A tryptophan on a helical stretch of the target was the most distinctive residue of this binding site, which also took in several charged side chains and a few strands. The target was an integrase DNA-binding domain-containing protein from Pseudomonadota, possibly a single domain of it.

Target sequence: MPLTDMEARAAKPREKEYKLTDVQGLYLLIKPSGSKRWYLKYRFAGKESRIALGAYPQVTLGKAREQRDSIKIMIRNGINPSKKREVEKQEAIAETLTFKKVARDWHASNKRWSEDH

The starting design was an 82-residue minibinder that met the target with two helices.

Starting sequence: SREARERYERDYRRISEAYFTRMLALVDETERLLERIRELKEKGGEDDRDAQDDALLAAQAARRQYQRLHRDWMREVAALPQ

Backbone model:
């Protein structure tokens, strides 16, 4: 049975972590801390693995299902989701200074609105 | 007219202060999250994959929110009377 928004929202922490299962490998993991996180259980090249899709409620059930569907397409095209995630991390780290500099320079050029106090 | 220019600059400043404060906080948050990934990888990475993934996803979300705020700011400024 598909998971509902009501079930995800109402889930309470327990003594041990537990899962609320949607369909096609998607589940919500509830930790004793109260943390709720989406995961996709998948198989690639005969190996079972999982990949994090983000925290509830910032990532809604609908968004998690969209990410699952996107990852399943990725698997059909022969792309390993965990390896792609690692490439994304490396790319994000490499771009950190560029994003920060561009954003800060842009805001500095607009600071006439509050240059001095 | 002078009066119209002063009104535009006051409104521009008011709108921009609110947006830019939130946008710059998102820049700082994005940097902290990506630095966190680097730290986790240096410590032996493999046992904190979930923490690395969480930080990446949060950084991507913070960048998307920054871009959304920028678009909203542009829209509000464009709507100001000249």
């Amino acid at each position: 049975m598909p998971l509902t928004d009501m079930e995800a929202r109402a889930a309470k922490p327990r003594e041990k972590e537990y899962k609320l299962t949607d369909v096609q490998g998607l589940y919500l993991l509830i930790k004793p801390s109260g943390s709720k996180r989406w995961y996709l259980k998948y198989r690639f090249a005969g190996k079972e693995s999982r990949i994090a899709l983000g925290a509830y409620p910032q990532v809604t059930l609908g968004k998690a299902r969209e990410q699952r569907d996107s990852i399943k397409i990725m698997i059909r095209n022969g792309i390993n989701p965990s390896k792609k995630r690692e490439v994304e991390k490396q790319e994000a780290i490499a771009e950190t200074l560029t994003f920060k500099k561009v954003a800060r320079d842009w805001h500095a050029s607009n600071k006439r609105w509050s240059e001095d106090h | 007219s002078r009066e119209a220019r002063e009104r535009y600059e006051r409104d521009y400043r008011r709108i921009s202060e609110a947006y830019f404060t939130r946008m710059l906080a998102l820049v700082d948050e994005t940097e902290r999250l990506l630095e966190r990934i680097r730290e986790l990888k240096e410590k032996g990475g493999e046992d904190d994959r979930d923490a690395q993934d969480d930080a990446l996803l949060a950084a991507q979300a913070a960048r998307r929110q920054y871009q959304r705020l920028h678009r909203d700011w542009m829209r509000e400024v464009a709507a100001l009377p000249q």

Every structure and effect on binding described here was computed, and is a plausible estimate rather than a measurement. Each variant carried one edit to the binder and was compared with the parent sequence, the best design up to that point.

## Variant 1: Thr30Val

Thr30, in the binder's first helix, rested against the target's Phe99. The Thr30Val variant was predicted to engage the target about as strongly as the parent sequence did, and was not kept. Valine made the same contact, suggesting that threonine's hydroxyl group mattered little. Elsewhere, binder Leu57 reached target Arg85, and binder Arg63 lost its salt bridge to target Glu95.

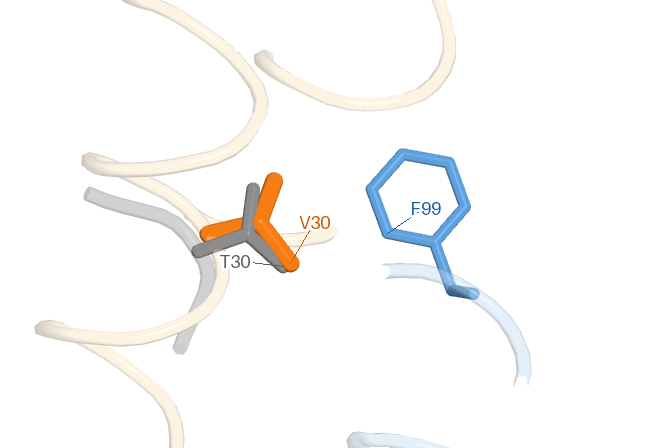
Thr30Val beside target Phe99, with the old side chain in gray, the new one in orange and target residues in blue. In every panel, a dashed line is a polar contact in that particular model; some don't hold up in repeat predictions, and the text doesn't count them.

## Variant 2: Glu17Lys

Glu17, also in the first helix, had no lasting contact with the target. For Glu17Lys, binding was expected to hold, and the parent sequence stayed. Lysine found no partner either, which probably explained why reversing the charge made so little difference.

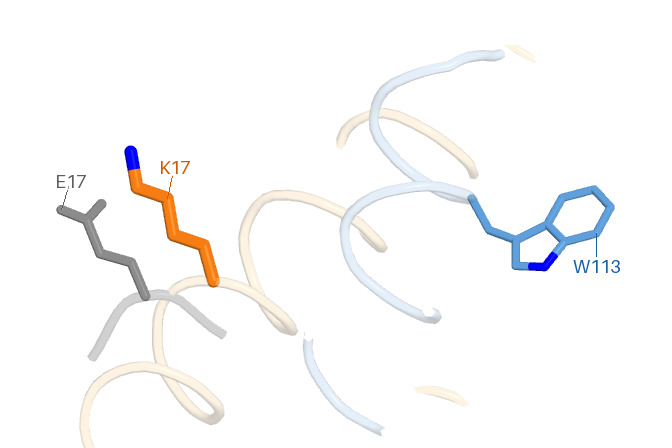
Glu17Lys, shown with target Trp113.

## Variant 3: Val27Trp

Val27 lay in the first helix against the target's Phe99 and Lys100. The Val27Trp variant showed greatly reduced predicted binding and was discarded. Tryptophan touched the same residues, but contacts disappeared along the helix: binder Met23 with target His107, binder Leu34 with target Thr96, and binder Ile37 with target Ile93. The large indole ring probably propped the surfaces apart.

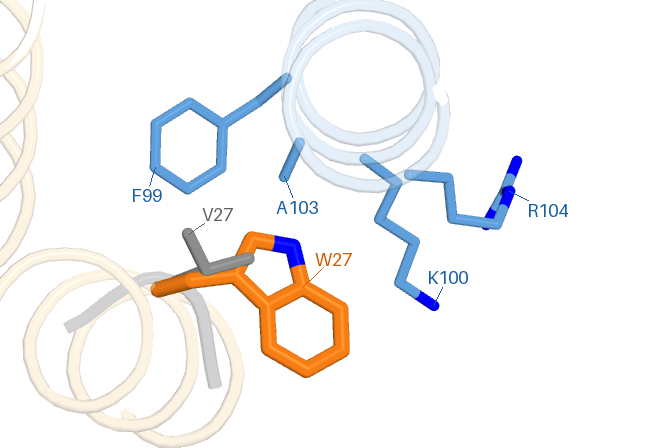
Val27Trp with target Phe99, Lys100, Ala103 and Arg104.

## Variant 4: Leu34Tyr

Leu34, farther along that helix, sat against the target's Ala92 and Thr96. The Leu34Tyr variant was modelled to engage the target less strongly than the parent sequence did, and was dropped. Tyrosine lay against target Lys89, Ala92 and Ile93, and the whole binder shifted. Binder Phe20 left target His107 and Asn110, while binder Ser16 and Glu17 met target Trp106. The ring apparently could not fit in the original arrangement.

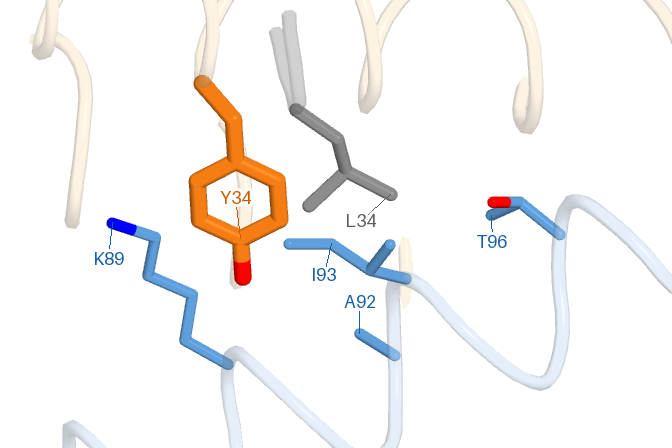
Leu34Tyr with target Lys89, Ala92, Ile93 and Thr96.

## Variant 5: Trp73Tyr

Trp73, in the binder's second helix, leaned on the target's Trp106. For Trp73Tyr, the prediction was little change in binding, so the parent sequence remained. Tyrosine preserved the contact, and a smaller aromatic ring seemed sufficient.

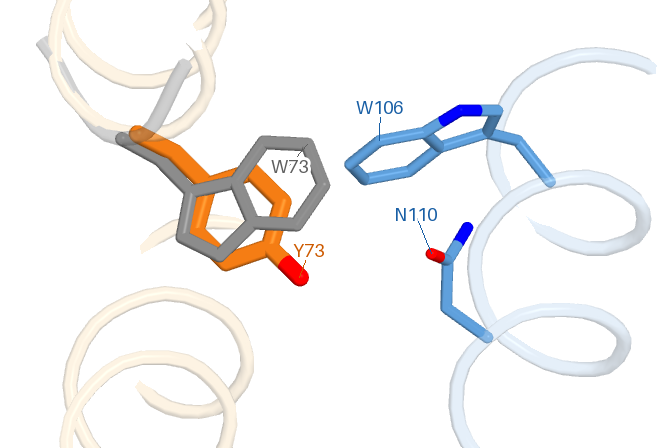
Trp73Tyr with target Trp106 and Asn110, the old binder overlaid on the new pose.

## Variant 6: Ser16Tyr

Ser16, in the first helix, made no consistent contact with the target. The Ser16Tyr variant showed essentially unchanged predicted binding and was not retained. Tyrosine reached the target's Asn110, Lys111 and Ser114, and binder Met23 gained contact with target Trp106. Covering this polar edge of the site apparently offered little, perhaps because it was equally well served by water.

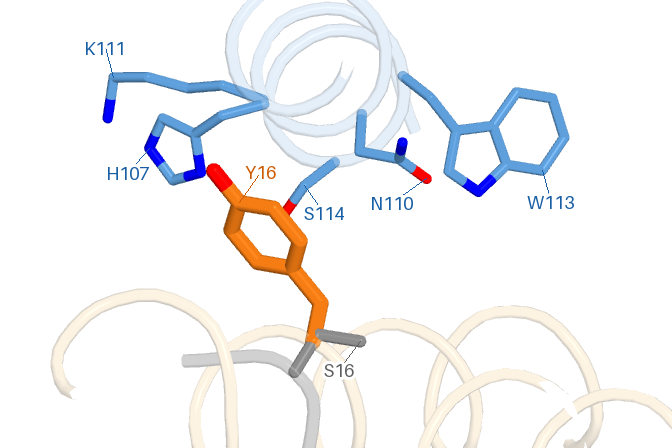
Ser16Tyr with target His107, Asn110, Lys111, Trp113 and Ser114.

## Variant 7: Gln52Glu

Gln52, in the second helix, lay against the target's Lys89 and hydrogen-bonded to it. The Gln52Glu variant was predicted to engage the target more strongly than the parent sequence did, and became the new parent.

Glutamate formed a salt bridge with that lysine. Adding a complementary charge with almost no change in shape was the likely benefit, although the first helix also resettled. Binder Val27 moved from target Phe99 and Lys100 to Arg104, binder Glu31 paired with that arginine, and binder Leu34 reached target Leu97. Binder Tyr12 lost its hydrogen bond to target Asn110.

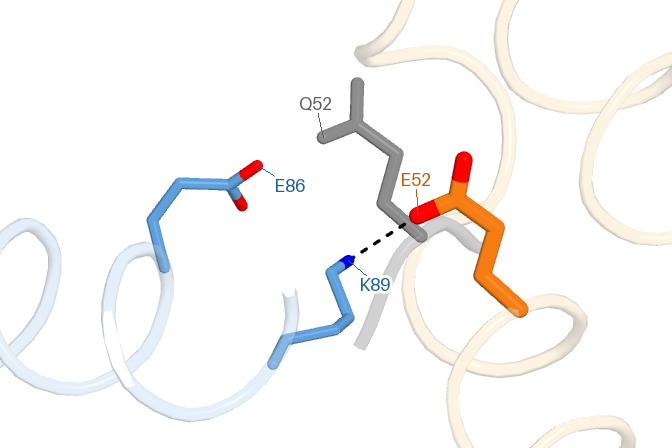
Gln52Glu with target Glu86 and Lys89.

## Variant 8: Phe20Lys

Phe20, in the first helix, nestled against the target's Trp106, His107 and Asn110. For Phe20Lys, binding was expected to fall, and the edit was rejected. Lysine only grazed target His107, and the binder's newly acquired contacts with target Arg104 and Leu97 vanished. A flexible, charged chain was probably a poor substitute for a flat ring on this aromatic surface.

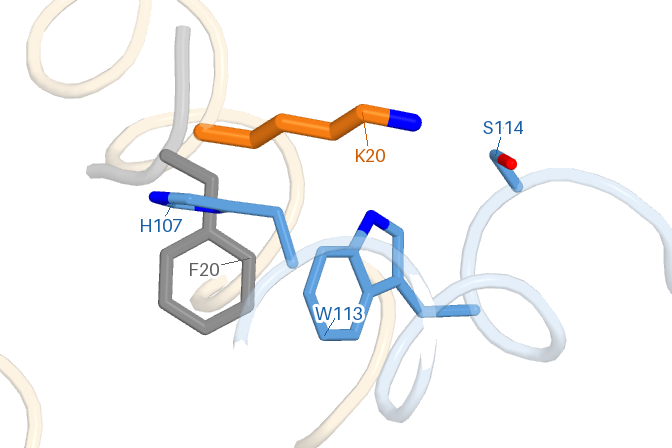
Phe20Lys with target His107, Trp113 and Ser114, the old binder overlaid on the new pose.

## Variant 9: Met23Tyr

Met23, one helical turn along, touched the target's His107. The Met23Tyr variant showed sharply reduced predicted binding and was discarded. Its placement on the target was too uncertain for contacts to be assigned. A rigid ring may have failed to fit where methionine could bend, but this remained conjecture.

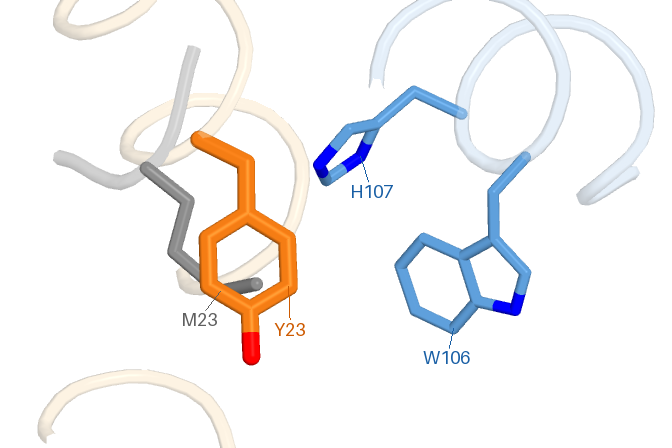
Met23Tyr with target Trp106 and His107, the variant overlaid on the earlier design's pose.

## Variant 10: His70Glu

His70, in the second helix, rested on the target's Trp106. The His70Glu variant was computed to engage the target far less strongly than the parent sequence did, and was dropped. Glutamate scarcely reached the tryptophan. Despite some new contacts elsewhere, binder Thr30 left target Phe99, and binder Val27 and Glu31 left target Arg104. Replacing a ring with a carboxylate likely removed useful packing and placed a water-seeking charge beside a nonpolar face.

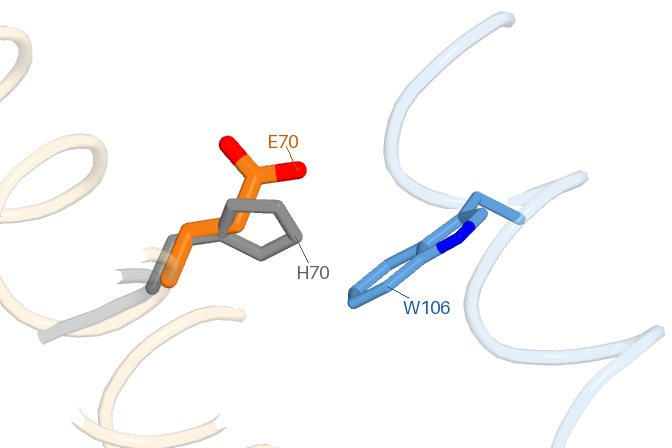
His70Glu with target Trp106, the old binder overlaid on the new pose.

## Variant 11: Glu17Asp

Glu17 still had no regular partner on the target. For Glu17Asp, binding was predicted to stay level, and the parent sequence was unchanged. Aspartate also stayed clear of the target, although binder Phe20 lost touch with target Asn110. Like the earlier lysine, it suggested that this position lay outside the working interface.

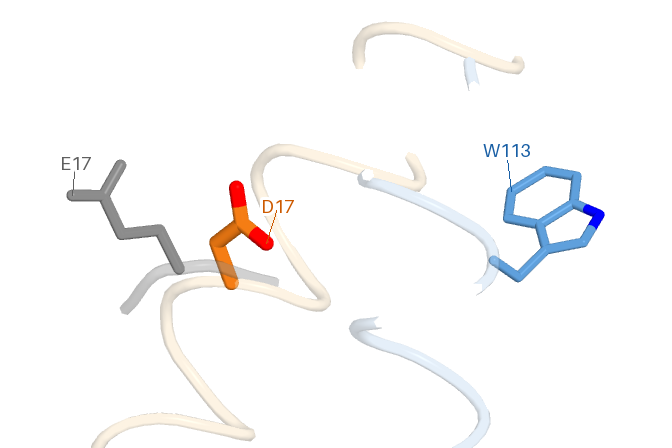
Glu17Asp, shown with target Trp113.

## Variant 12: Asp50Asn

The binder's Asp50, in the second helix, faced the target's strands, where it lay against Arg37, formed a salt bridge with it and hydrogen-bonded to Tyr39. The Asp50Asn variant showed improved predicted binding and became the parent sequence, carrying Gln52Glu with it.

Asparagine kept the packing and the hydrogen bond but gave up the salt bridge, so the contacts alone did not explain the gain. One possibility was that a neutral amide eased repulsion among the binder's nearby acids, including Glu46, Asp47 and Asp54.

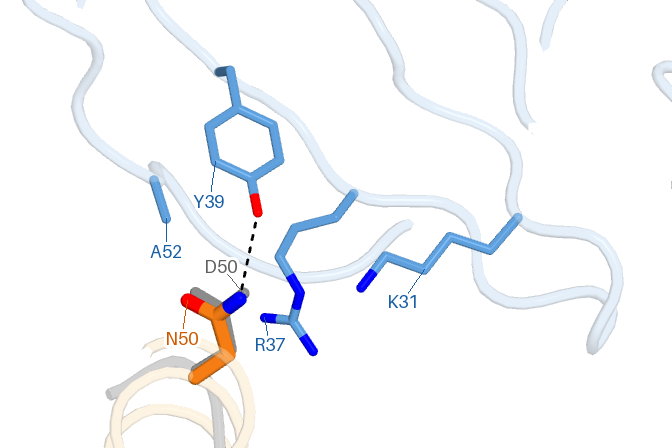
Asp50Asn with target Lys31, Arg37, Tyr39 and Ala52.

## Variant 13: Arg63Ala

Arg63, in the second helix, now touched only the target's Phe99. The Arg63Ala variant was predicted to engage the target about as strongly as the parent sequence did, and was not adopted. Alanine still reached the ring, implying that the part of the side chain nearest the backbone supplied the useful contact.

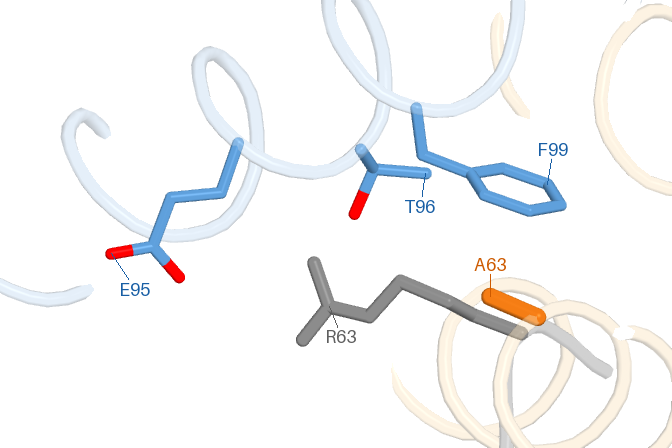
Arg63Ala with target Glu95, Thr96 and Phe99.

## Variant 14: Ile37Leu

Ile37, in the first helix, met the target's Ile93. For Ile37Leu, binding was expected to weaken, and the parent sequence stood. Leucine touched both Ile93 and Lys89 of the target, but binder Val27 slid back from target Arg104 to Phe99 and Lys100. Binder Glu31 lost its salt bridge to that arginine, and binder Leu34 traded target Leu97 for Ala92. A mere change in branching seemed enough to reseat the helix.

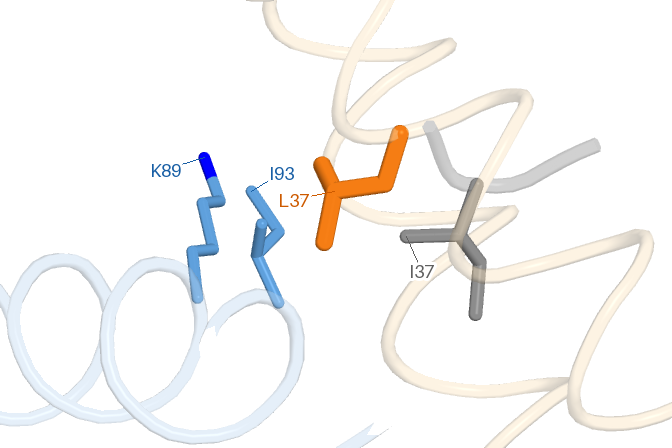
Ile37Leu with target Lys89 and Ile93.

## Variant 15: Glu46Trp

Glu46, near the beginning of the second helix, formed a salt bridge with the target's Arg50. The Glu46Trp variant showed reduced predicted binding and was set aside. Tryptophan lay against target Tyr39 and Arg50, while binder Glu52 no longer packed against target Lys89. The added surface apparently did not repay the loss of the charge pair.

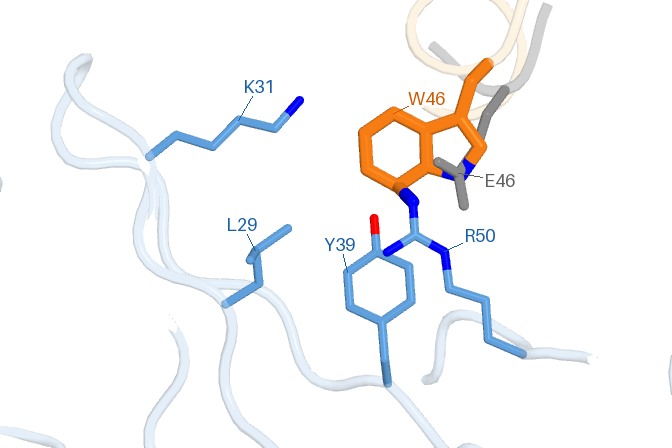
Glu46Trp with target Leu29, Lys31, Tyr39 and Arg50.

## Variant 16: Ala59Asn

Ala59, midway along the second helix, just brushed the target's Thr96. The Ala59Asn variant was modelled to engage the target less strongly than the parent sequence did, and was not kept. Asparagine pressed against the threonine and hydrogen-bonded to it, but binder Leu56 came away from target Ile93, and binder Glu52 lost its packing against target Lys89. The larger side chain probably gained its bond at its neighbors' expense, and asparagine also suits a helix less well than alanine.

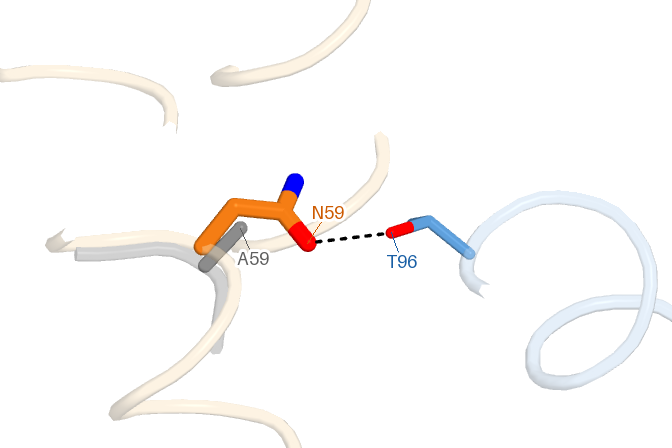
Ala59Asn with target Thr96.

## Variant 17: Arg13Lys

Arg13, in the first helix, made only glancing contact with the target's Ser114 and His117. For Arg13Lys, predicted binding held, and the parent sequence remained. Lysine had no persistent partner, suggesting that those peripheral contacts had contributed little.

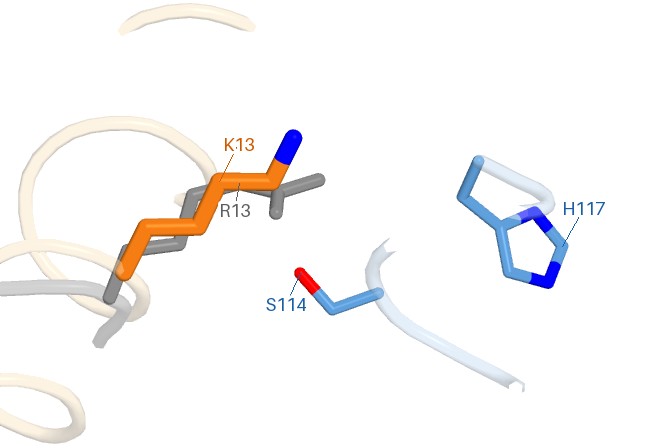
Arg13Lys with target Ser114 and His117.

## Variant 18: Trp73Tyr

Trp73 still lay on the target's Trp106 when this edit was repeated, now alongside Asp50Asn and Gln52Glu. The Trp73Tyr variant showed about the same predicted binding as the parent sequence and was not carried forward. Tyrosine kept the contact, and binder Met74 joined it. In both backgrounds, either ring appeared adequate.

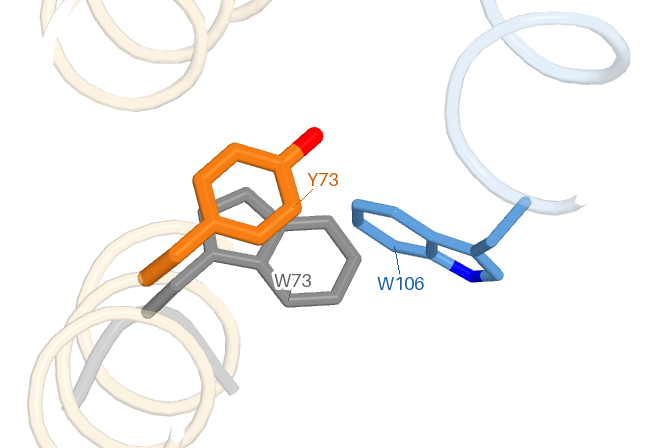
Trp73Tyr with target Trp106.

## The design and its target

The best design overall was Asp50Asn/Gln52Glu. It was predicted to bind far better than the starting design, and its interface was modelled with confidence.

Final sequence: SREARERYERDYRRISEAYFTRMLALVDETERLLERIRELKEKGGEDDRNAEDDALLAAQAARRQYQRLHRDWMREVAALPQ

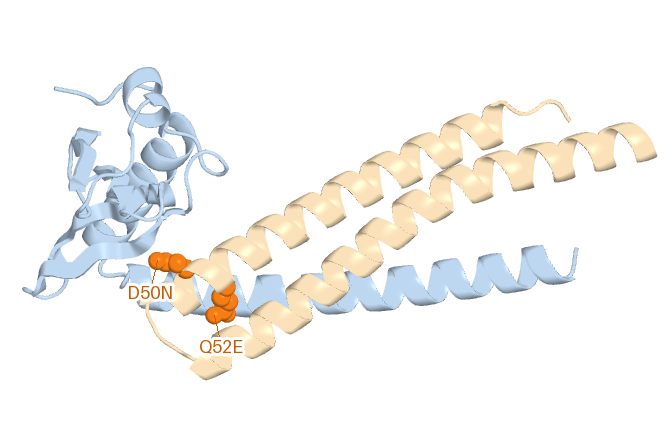
The final complex, with the target in pale blue, the binder in pale orange and the side chains changed from the start as orange spheres.

The predictions favored rings around the target's Trp106 and His107: phenylalanine at binder position 20, histidine at 70, and tryptophan or tyrosine at 73. Binder Tyr66 also spanned target Phe99, Ala103 and His107, though it was never varied. Along the target's helical face from Ile93 to His107, they favored closely fitting nonpolar side chains, namely the binder's Met23, Val27, Leu34, Ile37 and Ala59.

Toward the target's basic residues, they favored glutamate at binder position 52 for Lys89 and at 46 for Arg50, but neutral asparagine at binder position 50, beside target Arg37 and Tyr39. Binder Asp28 and Glu31, both left untested, paired with target Arg104. Binder positions 13, 16, 17, 30 and 63 tolerated the replacements tried.

The edits to avoid, by these predictions, were bulky rings at binder positions 23, 27, 34 and 46, charged chains in place of the rings at 20 and 70, and even modest reshaping at 37 or 59. This target appeared to reward a close fit along the whole helix more than extra contact at any one spot.